The target is an FCP1 homology domain-containing protein from Cytophagales. Its site is a stretch of helices and loops with exposed tryptophans and arginines, approached here by a 64-residue minibinder with two helices. All structures and outcomes below were predicted by a structural model, and none was checked by experiment.

Target: MRIAFDLDNTLIRNNYPFPLEQPRWPLLARVLGGEGLRQGIVQAASFCRAQDWEVWVYTTSYRSTWHIRRLFWLHGIWLDGVVNQQRHNREVQARCTKHPPTFRIDLLVDDSEGVRLEGERHGFRVVVISPGYLDWVAAVRAAVRPGSVESFGVSQNP

Starting binder: QLDLENMSADELRALLESQRRENSLFHMIMRADGGGFSEEEFEEAAEEEEEEEEEILRLIEEKQ

In silico complex, binder last:
Amino acid sequence: MRIAFDLDNTLIRNNYPFPLEQPRWPLLARVLGGEGLRQGIVQAASFCRAQDWEVWVYTTSYRSTWHIRRLFWLHGIWLDGVVNQQRHNREVQARCTKHPPTFRIDLLVDDSEGVRLEGERHGFRVVVISPGYLDWVAAVRAAVRPGSVESFGVSQNP
Amino acid sequence: QLDLENMSADELRALLESQRRENSLFHMIMRADGGGFSEEEFEEAAEEEEEEEEEILRLIEEKQ
């Protein structure tokens, strides 16, 4: 099973100041620079891996793969895969914002209701996590647990 | 959020230089520290970087 996380407004602050995770390597994070990650991502990634899920990123930004891998590595997370806009453009033929099935991604975590609606049309599952959603890790944990009643293309479980 | 297709050739050159600088420093730190992952994992990520750089270089050439 593969779970993919969006970046902007999901894990990376854009317009909403959600709490940030403490880097695993704070001195290196200062030297290497870059962005913070949303508080809870370490717990979410750890739980997903305990459920035998691969942890991916799927973003519509042009951040390089190394930028993304470095950002997560500074928080103690080595991603199993990365899809940025360059990879999406190269590999996805469908006319949609994101297409998780191309990368065998089973669950997408995204802040966009528009992406959830695309999931209903193109047959992929989305959990919508708004920037202001305080208990977002609980929603992710519920979605990856065995025996989840979530049906394909439906996200009713905030 | 910047879109590569909408960037000028000069902006793309600046982006490529910035990425190379950041990536070079990170590569040195990971190799020196071990990073907690295998040489195979490092090589796979290096291939991803190479593909992305080649794509930026092609876009620069198209815009000249």

At the start, the binder's first helix lay against target Leu28, Leu32, Trp66, Arg70 and Trp73. Its second helix ran past Trp78, Trp66, Thr65, Gln86 and Arg90, and its N-terminal loop reached Tyr62. Each variant was made from the running best, initially the starting binder, and compared with it.

Leu15→Arg improved the modelled interface and was carried forward. The leucine, in the binder's first helix, had made no steady contact with the target. Arginine hydrogen-bonded to the backbone of target Tyr62, so its long reach and polar tip probably supplied an extra anchor.

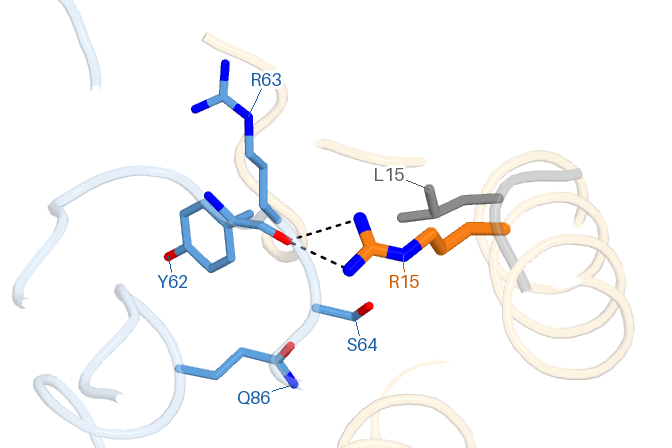
Leu15→Arg near target Tyr62, Arg63 and Ser64, with the old side chain gray, the new one orange and target residues blue. In every panel, a dashed line is a polar contact in that particular model; a bond that most other predictions lack is treated as absent in the text.

Ala45→Ile ranked lower and was dropped. In the second helix, alanine had packed against target Trp66 and Trp78 and made a backbone hydrogen bond to Trp66. With isoleucine, the binder could not be placed reliably. A branched side chain may be too bulky for so close an approach.

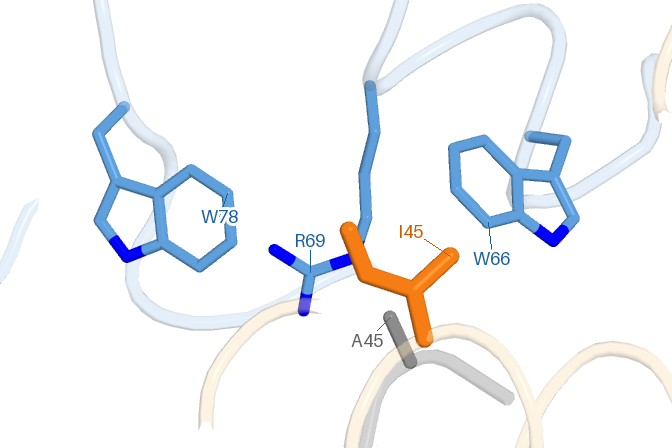
Ala45→Ile beside target Trp66, Arg69 and Trp78.

With Ala46→Leu, the modelled interface improved, and the edit was kept. This neighboring alanine had only grazed target Trp66, whereas leucine packed against it. Here there was apparently room for a larger hydrophobic group to cover more of the ring.

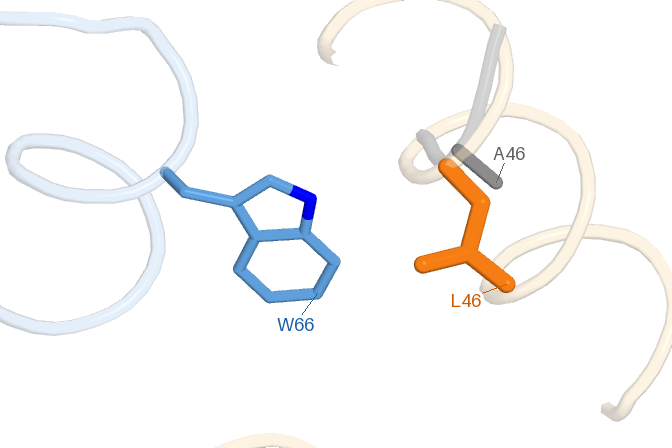
Ala46→Leu beside target Trp66.

Met30→Leu ranked higher and joined the running best. Both side chains packed from the first helix against target Trp66, Trp73 and Trp78, while binder His27 lost its hydrogen bond to Trp66. The contacts do not explain the gain, though the less flexible leucine may fit the aromatic cluster more neatly.

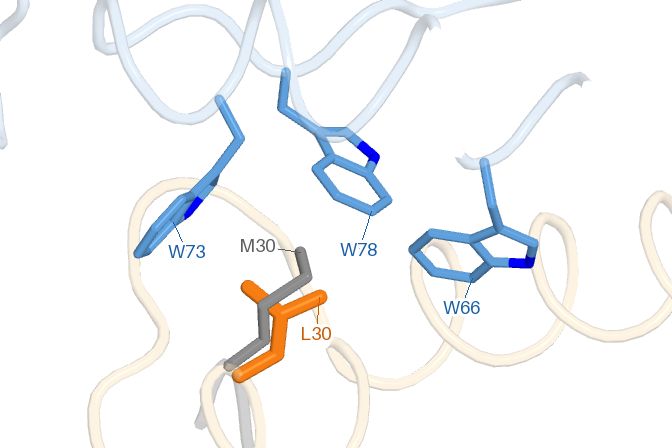
Met30→Leu among target Trp66, Trp73 and Trp78.

Gln1→Asp/Phe37→Val improved the modelled interface, and both edits were retained. At the binder's N-terminus, a glancing approach to target Tyr62 and Arg63 gave way to packing on Ser61. Valine, in the loop between the helices, kept phenylalanine's contact with target Trp78. Elsewhere, binder Phe26 reached Trp78, the backbone of binder Gly34 hydrogen-bonded to Trp73, and binder Glu41 no longer sat near the like charge of target Asp80. Neither edit could be credited alone.

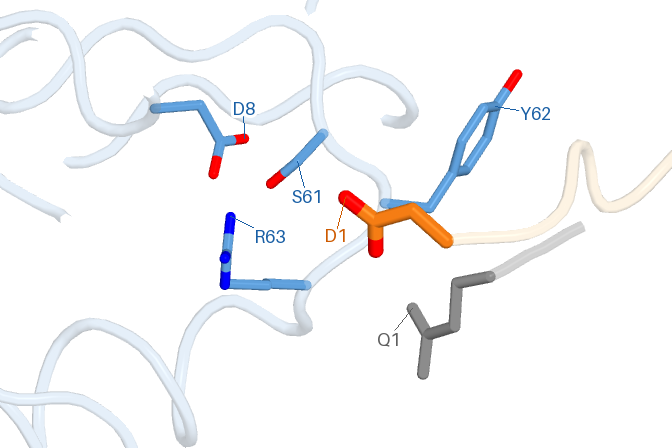
Gln1→Asp near target Asp8, Ser61, Tyr62 and Arg63.

His27→Gln/Asp33→Ile/Glu41→Gln ranked higher and became the running best. Binder positions 27 and 41 still packed on target Trp66 and Trp78, respectively, and Ile33 packed on Trp73, which aspartate had scarcely reached. The backbone hydrogen bond to Trp73 moved from binder Gly34 to Gly35. Binder Ile29 lost contact with Trp73, and Glu49 lost its hydrogen bond to Trp66. Removing two negative charges beside tryptophans and adding a hydrophobic contact plausibly helped, but the edits were not tested separately.

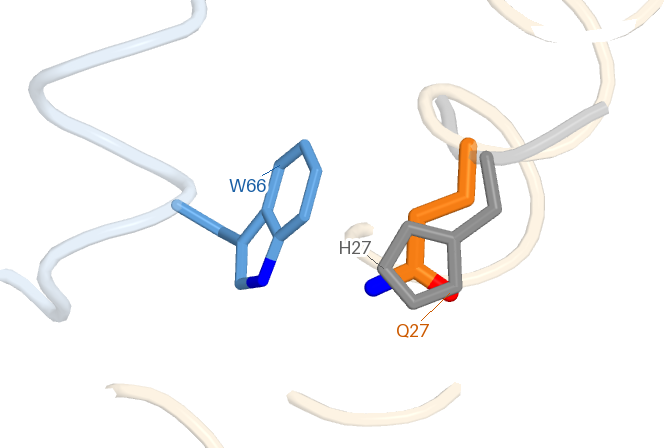
His27→Gln beside target Trp66.

Gln19→Thr left the ranking about the same and was not kept. Glutamine had packed from the first helix against target Ser64, which the shorter threonine only brushed. Binder Glu49 regained its hydrogen bond to Trp66. Either the changes offset each other or neither mattered much.

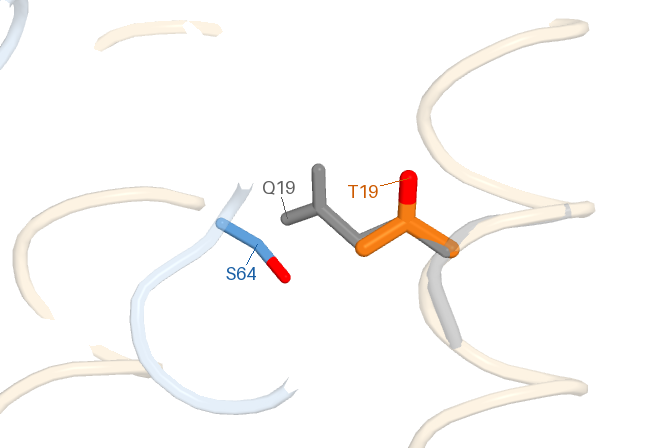
Gln19→Thr near target Ser64.

Asp1→Ser made no appreciable difference, so aspartate stayed. In the running best, Asp1 now packed on target Tyr62 and hydrogen-bonded to the backbone of Tyr62 and Arg63. Serine packed on Ser61 instead. Chain ends are often mobile, which may explain why those bonds were dispensable.

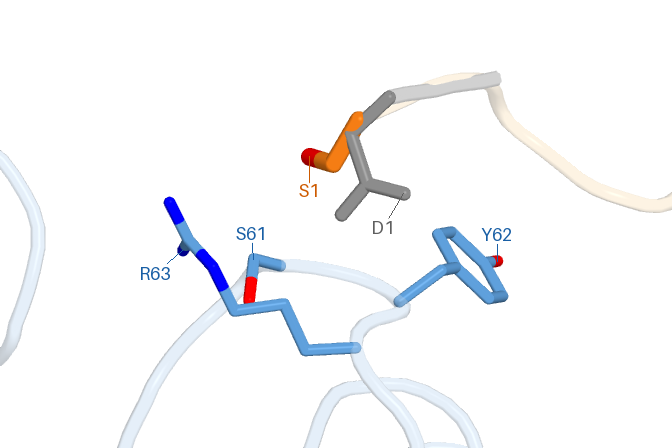
Asp1→Ser near target Ser61, Tyr62 and Arg63.

After Leu4→Ile, the modelled interface was essentially unchanged, and leucine remained. Both isomers packed from the N-terminal loop against target Tyr62 and Gln86, suggesting that this spot was insensitive to where the side chain branched.

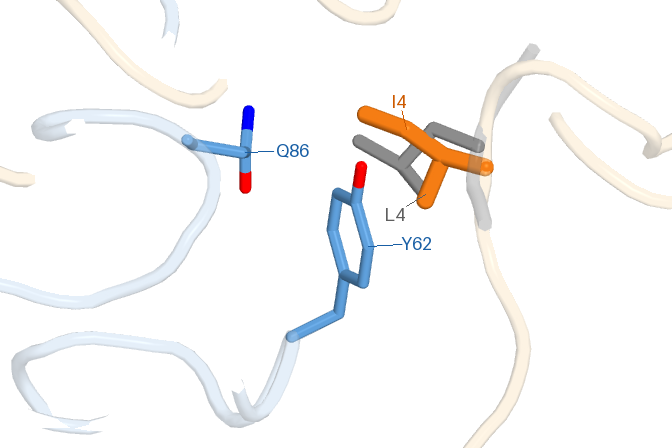
Leu4→Ile beside target Tyr62 and Gln86.

With Gln41→Phe, the modelled interface deteriorated, and the edit was discarded. Glutamine had packed only on target Trp78, while phenylalanine also reached Trp66 and Arg69. Binder Glu49 hydrogen-bonded to Trp66, but binder Gly35 lost its backbone bond to Trp73 and Ala45 lost contact with Trp78. The ring seems to have won its contacts by disturbing the fit of its neighbors.

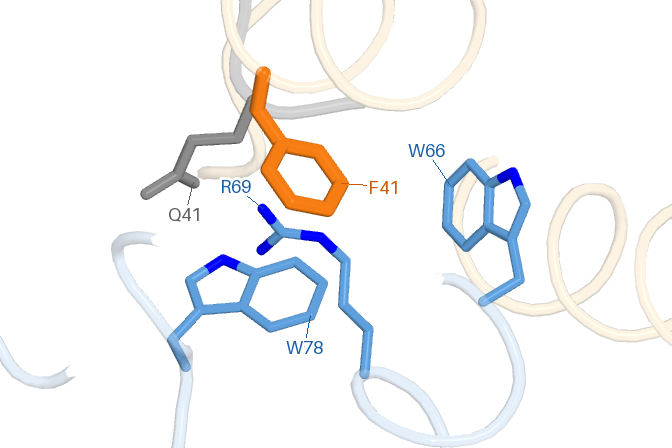
Gln41→Phe among target Trp66, Arg69 and Trp78.

Leu2→Ile/Glu51→Ile ranked level with the running best and was set aside. Binder position 2 stayed at the fringe of target Tyr62. In the second helix, position 51 exchanged a salt bridge with target Arg90 for packing against it, and binder Glu49 again bonded to Trp66. The salt bridge appeared replaceable, perhaps because binder Glu55 also paired with Arg90.

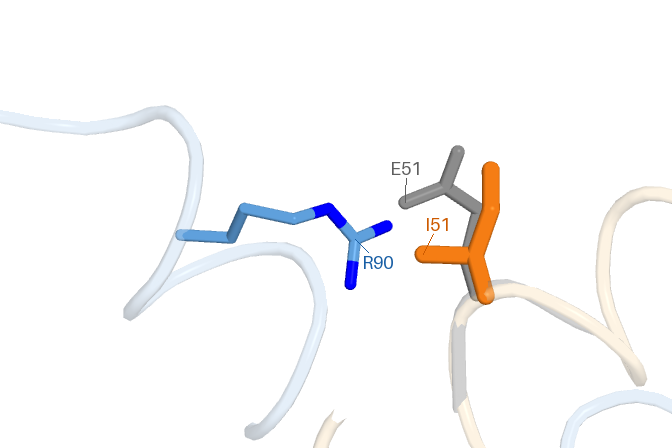
Glu51→Ile beside target Arg90.

Leu2→Thr/Glu55→Asp had little effect on the ranking and was not adopted. Threonine, like leucine, hardly met target Tyr62. The shorter acid at binder position 55 stopped packing on target Gln86 but kept the hydrogen bond to it and the salt bridge to Arg90, which was evidently enough.

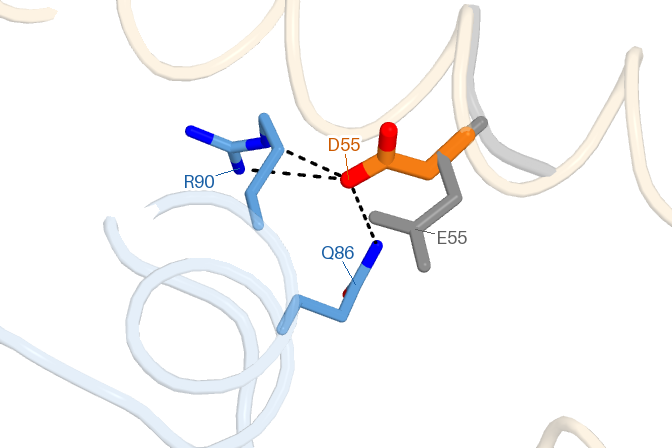
Glu55→Asp near target Gln86 and Arg90.

Gly35→Glu ranked about the same, and glycine was kept. Glutamate preserved the binder loop's backbone hydrogen bond to target Trp73, formed a salt bridge with Arg24 and packed on Trp25. Binder Ile33 also reached Trp25, and Glu49 bonded to Trp66. The contacts alone do not explain why these additions brought no gain.

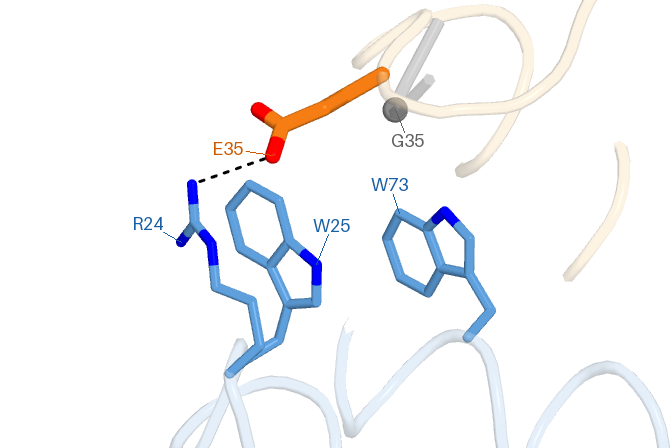
Gly35→Glu near target Arg24, Trp25 and Trp73.

Leu2→Glu/Phe26→Leu/Gln41→Leu ranked far lower and was dropped. No reliable binding arrangement emerged. Binder Leu2 had been marginal and Gln41 had packed on target Trp78, but Phe26, in the first helix, had touched Leu32, Trp66, Arg70, Trp73 and Trp78. Losing that central ring was a likely cause, although the other edits may have contributed.

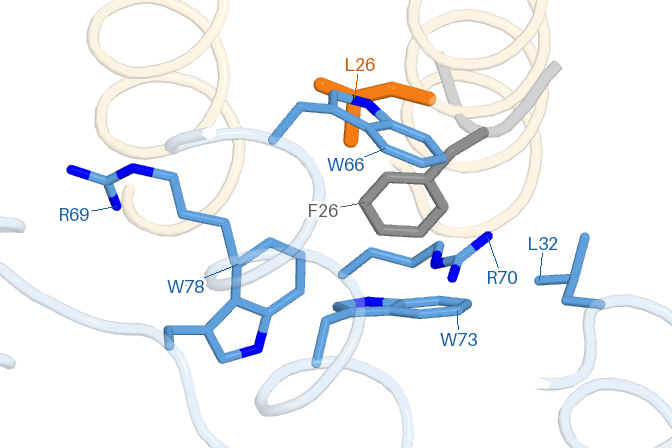
Phe26→Leu among target Leu32, Trp66, Arg70, Trp73 and Trp78.

Under Phe26→Asp/Gln41→Trp/Ala45→Ile, the modelled interface deteriorated sharply, and the edits were rejected. Asp26 packed on target Trp66 and Arg70 and formed a salt bridge with the latter, but missed Leu32, Trp73 and Trp78. Trp41 kept the contact with target Trp78 and hydrogen-bonded to the backbone of Leu79. Ile45 packed on Trp66 and Arg69, without alanine's backbone bond or its contact with Trp78. Binder Leu25, Gly35 and Leu46 also lost their holds on Leu32, Trp73 and Trp66, respectively. A charge in a hydrophobic pocket and crowding along the second helix could both have hurt, and Ala45→Ile had already ranked lower alone.

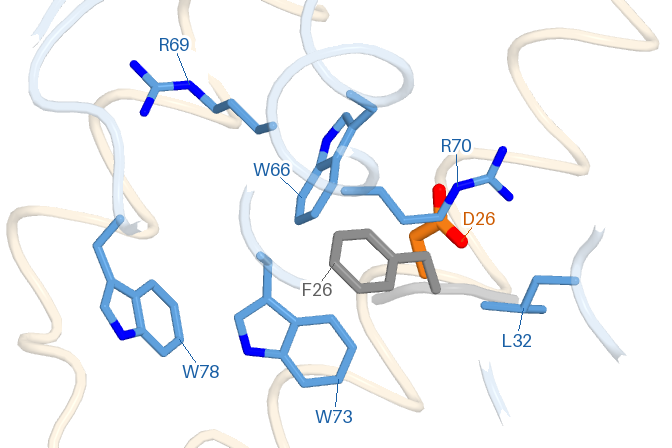
Phe26→Asp among target Leu32, Trp66, Arg70, Trp73 and Trp78.

Glu48→Phe neither raised nor lowered the ranking appreciably, so glutamate stayed. Both residues packed from the second helix on target Thr65, and phenylalanine traded a salt bridge with Arg69 for packing on Arg87. Binder Ala45 lost contact with Trp78, while Glu49 bonded to Trp66. Gains and losses may have roughly cancelled.

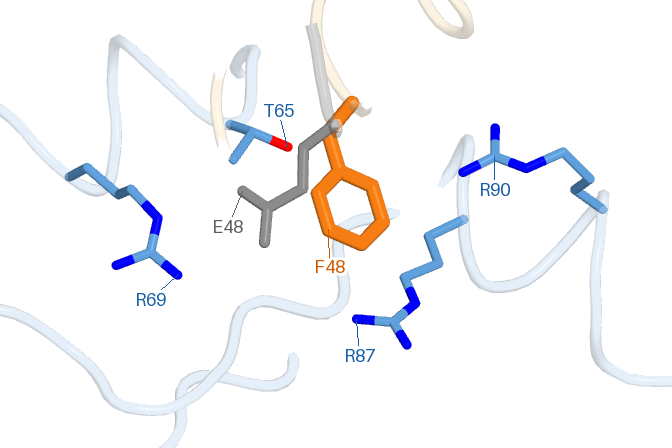
Glu48→Phe near target Thr65, Arg69 and Arg87.

Gln27→Met ranked lower and was not kept. Methionine packed on target Trp66 as glutamine had, and binder Phe26 gained contact with Arg69. However, binder Ile33 came away from Trp73 and Glu48 from Thr65. The cost may have come from a shift in how the helices sat, since the local contact was preserved.

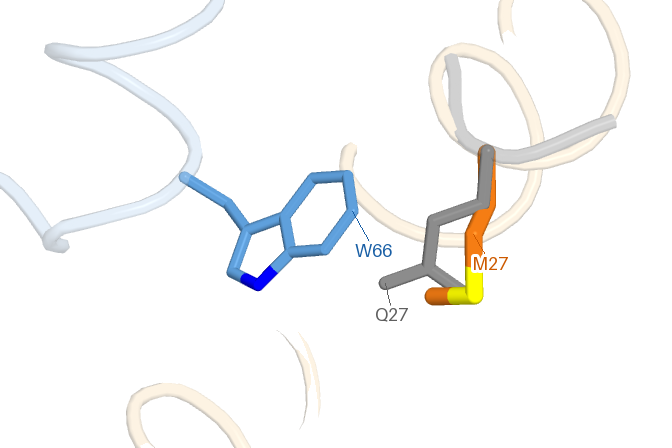
Gln27→Met beside target Trp66.

The overall best design carried Gln1→Asp/Leu15→Arg/His27→Gln/Met30→Leu/Asp33→Ile/Phe37→Val/Glu41→Gln/Ala46→Leu. It ranked far higher than the starting binder, and its interface was predicted with confidence.

Final binder: DLDLENMSADELRARLESQRRENSLFQMILRAIGGGVSEEQFEEALEEEEEEEEEILRLIEEKQ

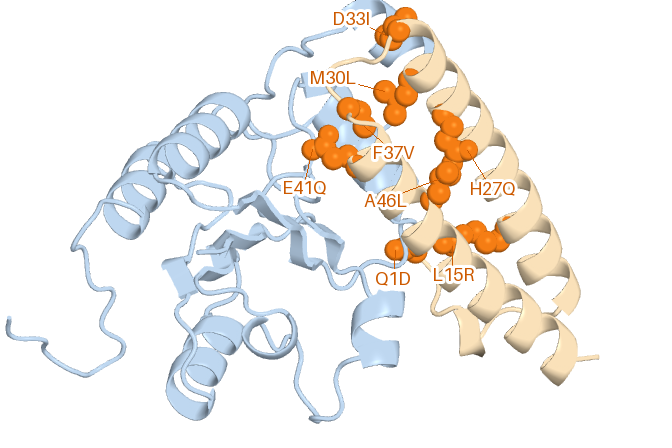
The whole final complex, with the target pale blue, the binder pale orange and side chains that differ from the start as orange spheres.

The predictions favored close, mostly hydrophobic coverage of target Trp66, Trp73 and Trp78. Binder Phe26 and Leu30 touched all three, supported by Leu46 on Trp66, Ile33 on Trp73 and Val37 on Trp78, while Leu25 and Ile29 covered the target's nearby leucines. Small alanine was preferred at binder position 45, and glutamine did better than methionine at 27 and phenylalanine at 41. On the polar side, the predictions favored Arg15 reaching the backbone of target Tyr62. Binder Glu52 hydrogen-bonded to Thr65, Asn84 and Gln86, and Glu22 paired with Arg70, though neither was varied. Binder positions 1, 2, 4, 19, 35, 48, 51 and 55 tolerated substitutions without gain. The changes to avoid were added bulk at 41 or 45, methionine at 27 and probably loss of the ring at 26, which was tested only alongside other edits.